Designing a nanobody against heme-degrading monooxygenase HmoA

The target is HmoA from Actinomycetes, possibly a single domain of the protein: MALEIALIDVVAGQEEAFEAAYREARRQLTAAGALSIRMTRGIETPTRFVLLVEWDSVETHEAFRAGEGFPIWRGLIGPHFANAPHVEHFNDVEG

The starting nanobody, numbered sequentially rather than by an antibody scheme, is: QVQLQESGGGLVQAGGSLRLSCAASGNPDIFSLMGWYRQAPGKEREFVAAIWSSGKTVYADSVKGRFTISRDNAKNTVYLQMNSLKPEDTAVYYCASTEYGYWGQGTQVTVSS

Co-folded model of the target and the binder:
């Protein structure tokens, strides 16, 4: 299992439009095998969002990025990006 | 400096054809996945077609069999051949490096009935 973290800065004034686009686009992640999806909006910086997606592996996320769902996903949310998102994957830390 | 510039839009009769071009300049690493999107007045921007540097392509169902995306890596240019155009294809068409969030300014395509 791998946790994807995406830090997304949104153009000021477009936050609500970004959220609406995300609600439409998120089915592309579910269809690609995302185990859980959580989108969060910054409290201190409301134009900053963090997307959290659980995948069963980094390879599964890479397969999504290479599949037809990815251009749809990015085409819906991407117009609202202030800059290129920062994306990384993390393992759970146990005990 | 990343720049994407679309061209080739215009007015065409239903059933006609147009070829769009997107000239890309800047860091070539950001052009690994390129796409065409379109937006009709009052509607959300929607996916049309995408092409990877490997040559793999994907199309929206509404354009399969009518549109062909291609690329010329030597010229840093992506093309959209649009055949059998319908009035519902009327939109501003955008070229994009969607992985990195870069968009062109758009070119208008108008298909008259």
């Amino acid at each position: 299992m791998a946790l994807e973290i995406a830090l997304i800065d949104v153009v000021a004034g477009q936050e609500e439009a970004f959220e609406a686009a995300y609600r439409e686009a998120r089915r592309q992640l579910t269809a690609a095998g995302a185990l859980s999806i959580r989108m969060t909006r910054g409290i201190e910086t409301p134009t900053r969002f963090v997307l959290l997606v659980e995948w069963d592996s980094v390879e599964t996320h890479e397969a999504f990025r290479a599949g037809e769902g990815f251009p749809i996903w990015r085409g819906l949310i991407g117009p609202h990006f202030a800059n290129a998102p920062h994306v990384e994957h993390f393992n759970d830390v146990e005990g | 400096q990343v720049q994407l510039q679309e061209s080739g839009g215009g007015l065409v009769q239903a059933g006609g054809s147009l070829r769009l071009s997107c000239a890309a300049s800047g860091n070539p690493d950001i052009f690994s996945l390129m796409g065409w999107y379109r937006q009709a007045p009052g509607k959300e921007r929607e996916f049309v077609a995408a092409i990877w540097s490997s040559g793999k392509t994907v199309y929206a169902d509404s354009v399969k069999g009518r549109f062909t995306i291609s690329r010329d890596n030597a010229k840093n240019t992506v093309y959209l051949q649009m055949n059998s155009l319908k009035p519902e294809d009327t939109a501003v068409y955008y070229c994009a490096s969607t992985e990195y969030g870069y968009w062109g300014q758009g070119t208008q395509v108008t298909v008259s009935s």

All structures and binding changes described here are computed predictions, not measurements.

1. It seems that I30A and E99Y, placed together in the starting design, favor predicted binding, and this variant becomes the incumbent, the best design so far. Position 30, in CDR1, makes no lasting contact as either residue. In CDR3, Glu99 forms a salt bridge with the target's Arg65, touches Phe70 and hydrogen-bonds through its backbone to Arg74. Tyr99 keeps the Phe70 and Arg74 interactions, but now lies against Arg65 and hydrogen-bonds to its backbone. The binder's Thr98 also gains contact with Phe70 and Pro71, and its Glu44 no longer sits near the target's like-charged Glu24. A closer fit around the tyrosine ring plausibly helps, though the two swaps are not separated.

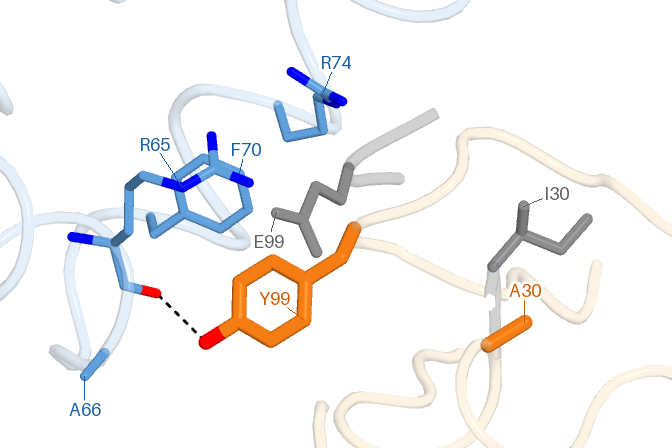
E99Y and I30A with target residues Arg65, Ala66, Phe70 and Arg74; old side chains are gray, new ones orange and target residues blue. In every panel, a dashed line is a polar contact in that particular model; the text follows the consensus of the predictions, so the two can differ.

2. With W52L, T57S and T98R on the binder, predicted affinity falls far below the incumbent's, and the swaps are dropped. In the incumbent, Trp52 of CDR2 covers the target's Ala66, Gly67 and Pro71, Thr57 has no regular partner, and Thr98 rests against Phe70, Pro71 and Arg74. The variant cannot be placed reliably on the target, so its contacts are unknown. Losing the broad tryptophan ring could hurt, as could putting a positive charge beside Arg74, but this step cannot distinguish them.

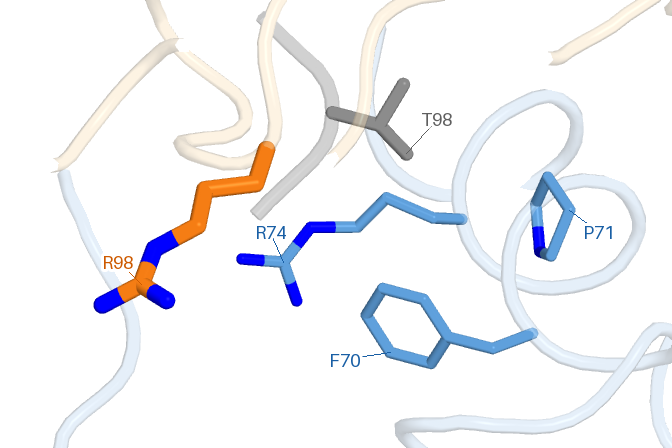
T98R, laid onto the earlier design's pose, with target residues Phe70, Pro71 and Arg74.

3. When T98I, Y100N and G101E are introduced into the incumbent's CDR3, predicted binding improves, and all three are carried forward. Ile98 keeps threonine's contacts with the target's Phe70, Pro71 and Arg74, including the backbone hydrogen bond to Arg74. It too branches at the beta carbon, but offers a wholly nonpolar side chain to the two rings. Position 100 stays off the target. Where Gly101 contributed no contact, Glu101 reaches Arg74, Gly78 and Phe81 and forms a salt bridge with Arg74. Either the greasier residue at 98 or the newly covered patch at 101 could explain the gain.

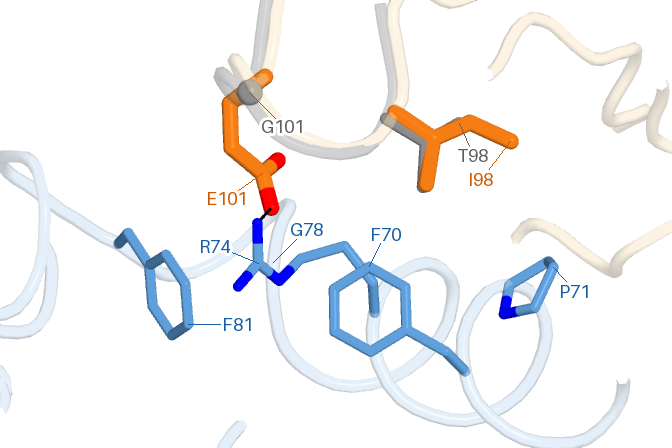
T98I and G101E with target residues Phe70, Pro71, Arg74, Gly78 and Phe81.

4. The E101P variant shows better predicted binding and becomes the incumbent. Pro101 touches the same target residues as the glutamate, Arg74, Gly78 and Phe81, but has no salt bridge. That charge pair is therefore dispensable in the model. Proline's compact ring probably suits this largely nonpolar patch, and its restricted backbone may help hold CDR3 in shape.

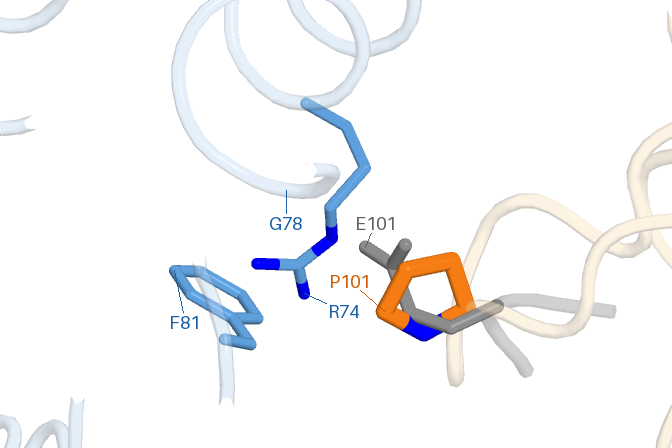
E101P with target residues Arg74, Gly78 and Phe81.

5. It seems that Y99D, placed in the incumbent, is strongly unfavorable to predicted binding, so Tyr99 stays. Asp99 makes a salt bridge with the target's Arg65 and retains the backbone hydrogen bond to Arg74. It gives up tyrosine's close fit against Arg65 and Phe70, along with the hydrogen bond to the Arg65 backbone. A short, charged side chain apparently cannot replace what the ring supplies, perhaps because a charge pair must also pay for displacing water.

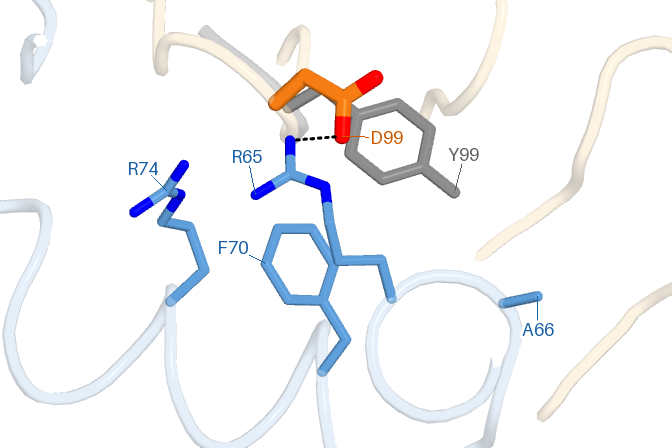
Y99D with target residues Arg65, Ala66, Phe70 and Arg74.

6. With V58F and I98L on the binder, predicted affinity drops steeply, and the incumbent stands. In CDR2, Phe58 keeps valine's contact with the target's Glu68 and adds Ile72. Leu98 still meets Pro71 and Arg74 but loses Phe70. Elsewhere, the binder's Trp52 gains a hydrogen bond to the backbone of Ala66, while Pro101 leaves Gly78. Moving the branch point from isoleucine's position to leucine's may spoil the fit at Phe70, or the bulky Phe58 may shift the binder. The added contacts do not compensate.

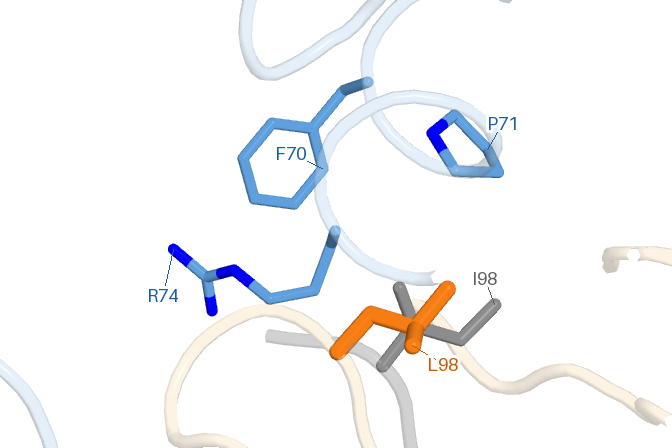
I98L with target residues Phe70, Pro71 and Arg74.

7. When A50V, V58K and P101A are introduced into the incumbent, predicted binding declines sharply, and none is kept. Val50, in CDR2, touches the target's Pro71 as alanine does. Lys58 adds a salt bridge to the existing contact with Glu68, and Ala101 holds Arg74 and Phe81 but loses Gly78. Unchanged binder residues suffer too: Phe47 parts from Ile72, Trp52 parts from Ala66, and Lys56 loses its hydrogen bond to the Ala66 backbone. This pattern suggests that the larger side chains push CDR2 out of position, although the loss of proline may also contribute.

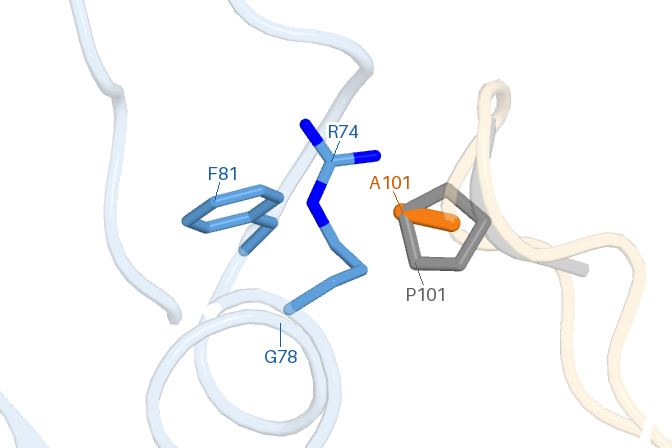
P101A with target residues Arg74, Gly78 and Phe81.

8. The L33G variant shows much poorer predicted binding and is set aside. Leu33, in CDR1, leans on the target's Phe70, and glycine has no side chain to do so. The effects spread to CDR3, where Ile98 and Pro101 lose their side-chain contact with Arg74, and the backbone hydrogen bond to Arg74 passes from Tyr99 to Asn100. Since this is a lone swap, the loss traces to position 33. Leucine probably both covers Phe70 and supports the arrangement of CDR3.

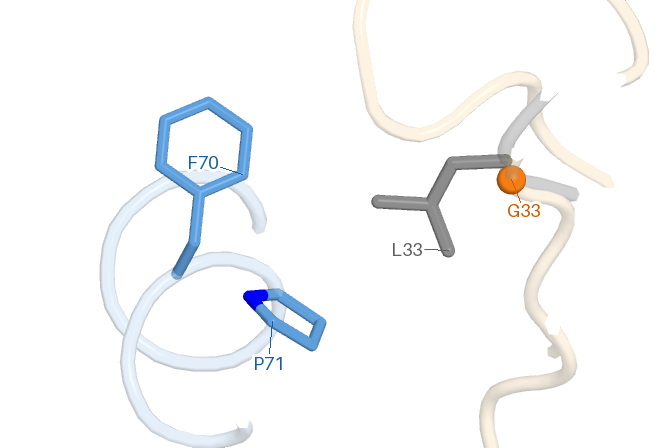
L33G with target residues Phe70 and Pro71.

9. It seems that V58R, placed in the incumbent, is highly unfavorable to predicted binding, so Val58 remains. Valine sits against the target's Glu68, which might look like a natural partner for arginine, yet the model finds no dependable binding arrangement. There are thus no new contacts to explain the result. Together with the phenylalanine and lysine variants, it suggests that this position has little room for a large side chain, even one of complementary charge.

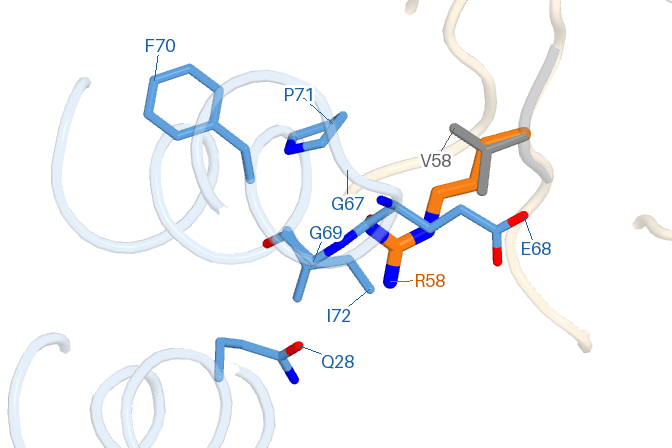
V58R, laid onto the earlier design's pose, with target residues including Gly67, Glu68, Pro71 and Ile72.

10. With I98V, Y99M and P101Y on the binder, predicted affinity is greatly reduced, and the incumbent is retained. The shorter Val98 keeps the target's Phe70 and Arg74 but no longer reaches Pro71. Met99 keeps Phe70 and the backbone hydrogen bond to Arg74 but loses Arg65 altogether. Tyr101 stays on Arg74 and Phe81, trading Gly78 for Ala84 and Pro85. Reaching this new surface apparently does not offset the losses nearer the center, though no one swap can be blamed.

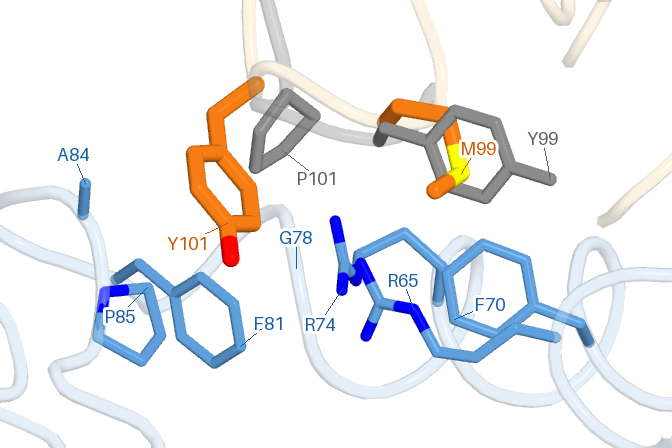
P101Y and Y99M with target residues Arg65, Phe70, Arg74, Gly78, Phe81, Ala84 and Pro85.

11. When W52L is introduced into the incumbent alone, predicted binding declines severely, and Trp52 is kept. The tryptophan spans the target's Ala66, Gly67 and Pro71, whereas the leucine variant has no trustworthy placement. A broad, flat ring is well suited to lying over small residues and a proline, and leucine probably covers too little of that surface. This swap may also have been enough to cause the loss in step 2, which leaves the other swaps there unjudged.

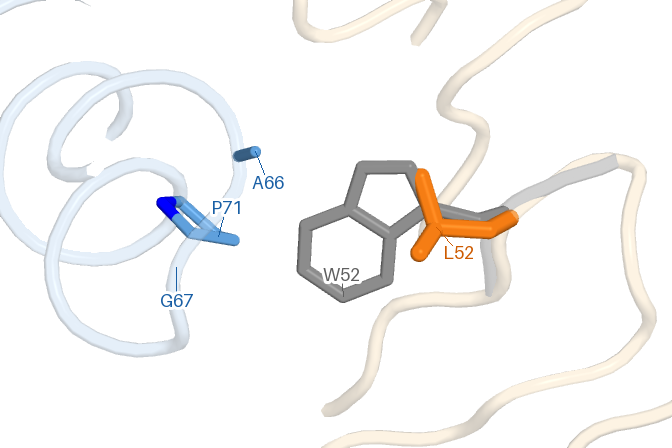
W52L, laid onto the earlier design's pose, with target residues Ala66, Gly67 and Pro71.

12. The variant with W52I and V58K shows far poorer predicted binding and is discarded. It removes the ring over the target's Ala66, Gly67 and Pro71 and lengthens the side chain facing Glu68. Its position on the target is too uncertain to read contacts from. The result fits the earlier behavior of both CDR2 sites, but either swap could be responsible.

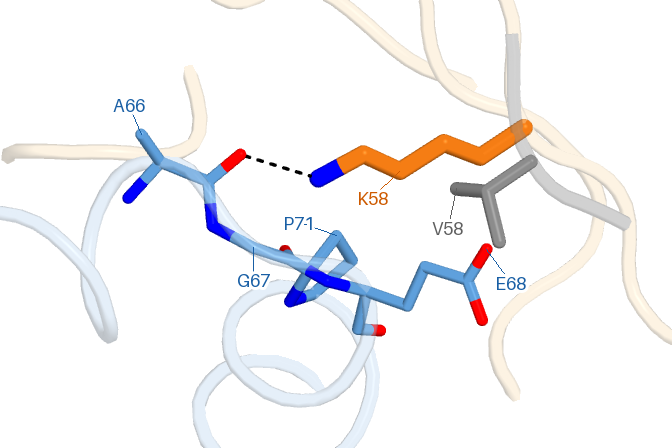
V58K with target residues Ala66, Gly67, Glu68 and Pro71.

13. It seems that Y99L, placed in the incumbent, is very unfavorable to predicted binding, and Tyr99 again stays. Leu99 preserves the contact with the target's Phe70 and the backbone hydrogen bond to Arg74 but, like methionine, leaves Arg65 untouched. A nonpolar side chain is therefore not enough. Of the residues tried here, only tyrosine both lies along Arg65 and hydrogen-bonds to its backbone while touching Phe70, and that combination is the likely source of its advantage.

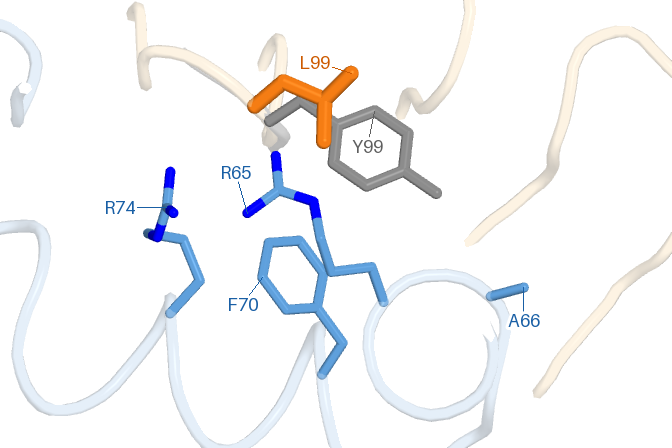
Y99L with target residues Arg65, Ala66, Phe70 and Arg74.

14. With K56E and P101S on the binder, predicted affinity decreases, and the incumbent is unchanged. Lys56, in CDR2, donates a hydrogen bond to the backbone of the target's Ala66. A charged glutamate side chain cannot act as that donor, and Glu56 finds no other partner. Ser101 hydrogen-bonds to Arg74 and still touches Phe81, but lacks proline's snug fit against Arg74 and Gly78. Either change could account for the decline, which is milder than the preceding losses.

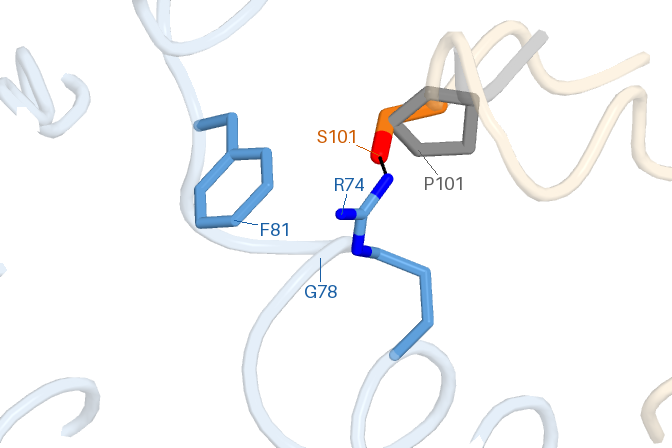
P101S with target residues Arg74, Gly78 and Phe81.

15. When L33I, A50L and K56Y are introduced into the incumbent, predicted binding declines steeply, and the swaps are dropped. They alter the residues that meet the target's Phe70, Pro71 and Ala66 backbone, respectively. No reliable complex emerges, so contacts offer no explanation. Leucine may crowd the space that Ala50 occupies beside Pro71, as valine may have in step 7, but the reshaped side chain at 33 and the lost lysine are also candidates.

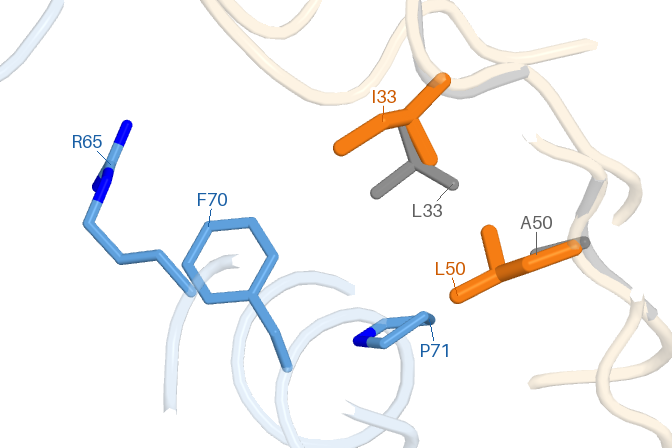
L33I and A50L, laid onto the earlier design's pose, with target residues Arg65, Phe70 and Pro71.

16. The variant with L33F and W52Q shows much poorer predicted binding and is not adopted. Phe33 meets the target's Pro71 instead of Phe70. Gln52 hydrogen-bonds to the Ala66 backbone but gives up tryptophan's coverage of Ala66, Gly67 and Pro71. The binder's Ala50 also loses Pro71, and Pro101 slides from Arg74 and Gly78 toward Ala84. The whole interface appears to shift, suggesting that a ring at 33 cannot stand in for the one removed at 52.

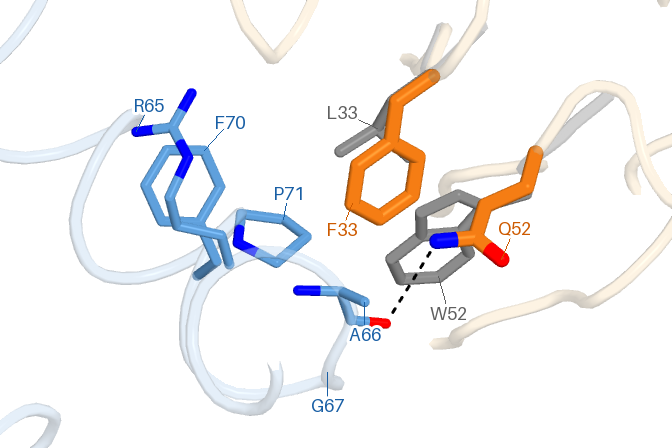
L33F and W52Q with target residues Arg65, Ala66, Gly67, Phe70 and Pro71.

The best design overall is the incumbent from step 4, carrying I30A, T98I, E99Y, Y100N and G101P. It is predicted to bind far better than the starting nanobody, and its interface is modelled with confidence.

Its sequence is: QVQLQESGGGLVQAGGSLRLSCAASGNPDAFSLMGWYRQAPGKEREFVAAIWSSGKTVYADSVKGRFTISRDNAKNTVYLQMNSLKPEDTAVYYCASIYNPYWGQGTQVTVSS

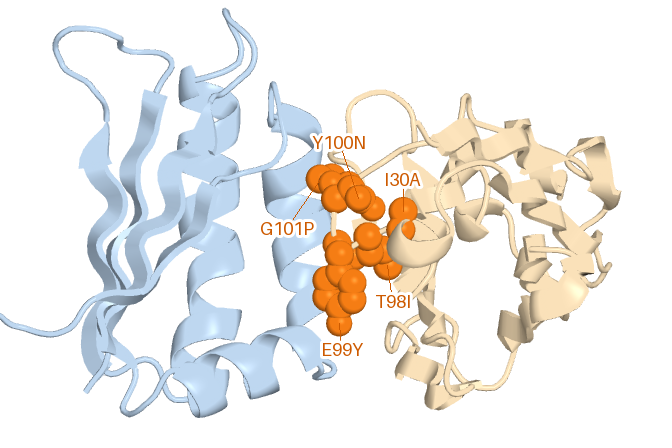
The whole final complex, with the target pale blue, the binder pale orange and the side chains that differ from the start as orange spheres.

For this target, the predictions favor close, mostly nonpolar coverage of the largely helical stretch from Arg65 to Phe81, centered on Phe70, Pro71 and Arg74. In the binder's CDR3, they favor tyrosine at 99, to engage Arg65 and Phe70, and compact proline at 101, against Arg74, Gly78 and Phe81. Isoleucine at 98 fits across Phe70, Pro71 and Arg74, though it is never tested alone. Beyond CDR3, they favor leucine at 33 on Phe70, the broad tryptophan ring at 52 and small valine at 58. Support for small Ala50 and hydrogen-bonding Lys56 comes only from combined swaps. The framework residues Tyr37, Phe47 and Trp103 contact the target's Pro71, Ile72, Gly75 and Pro79 between them, but are never varied, while positions 30 and 100 make no lasting contact in the final design.

The predictions argue against shrinking the binder's residues at 33, 52 or 99, enlarging those at 58 and probably 50, and giving up a close fit to gain a salt bridge. The target's Arg65, Glu68 and Arg74 all invite an opposite charge, yet the best modelled design meets each with an uncharged side chain.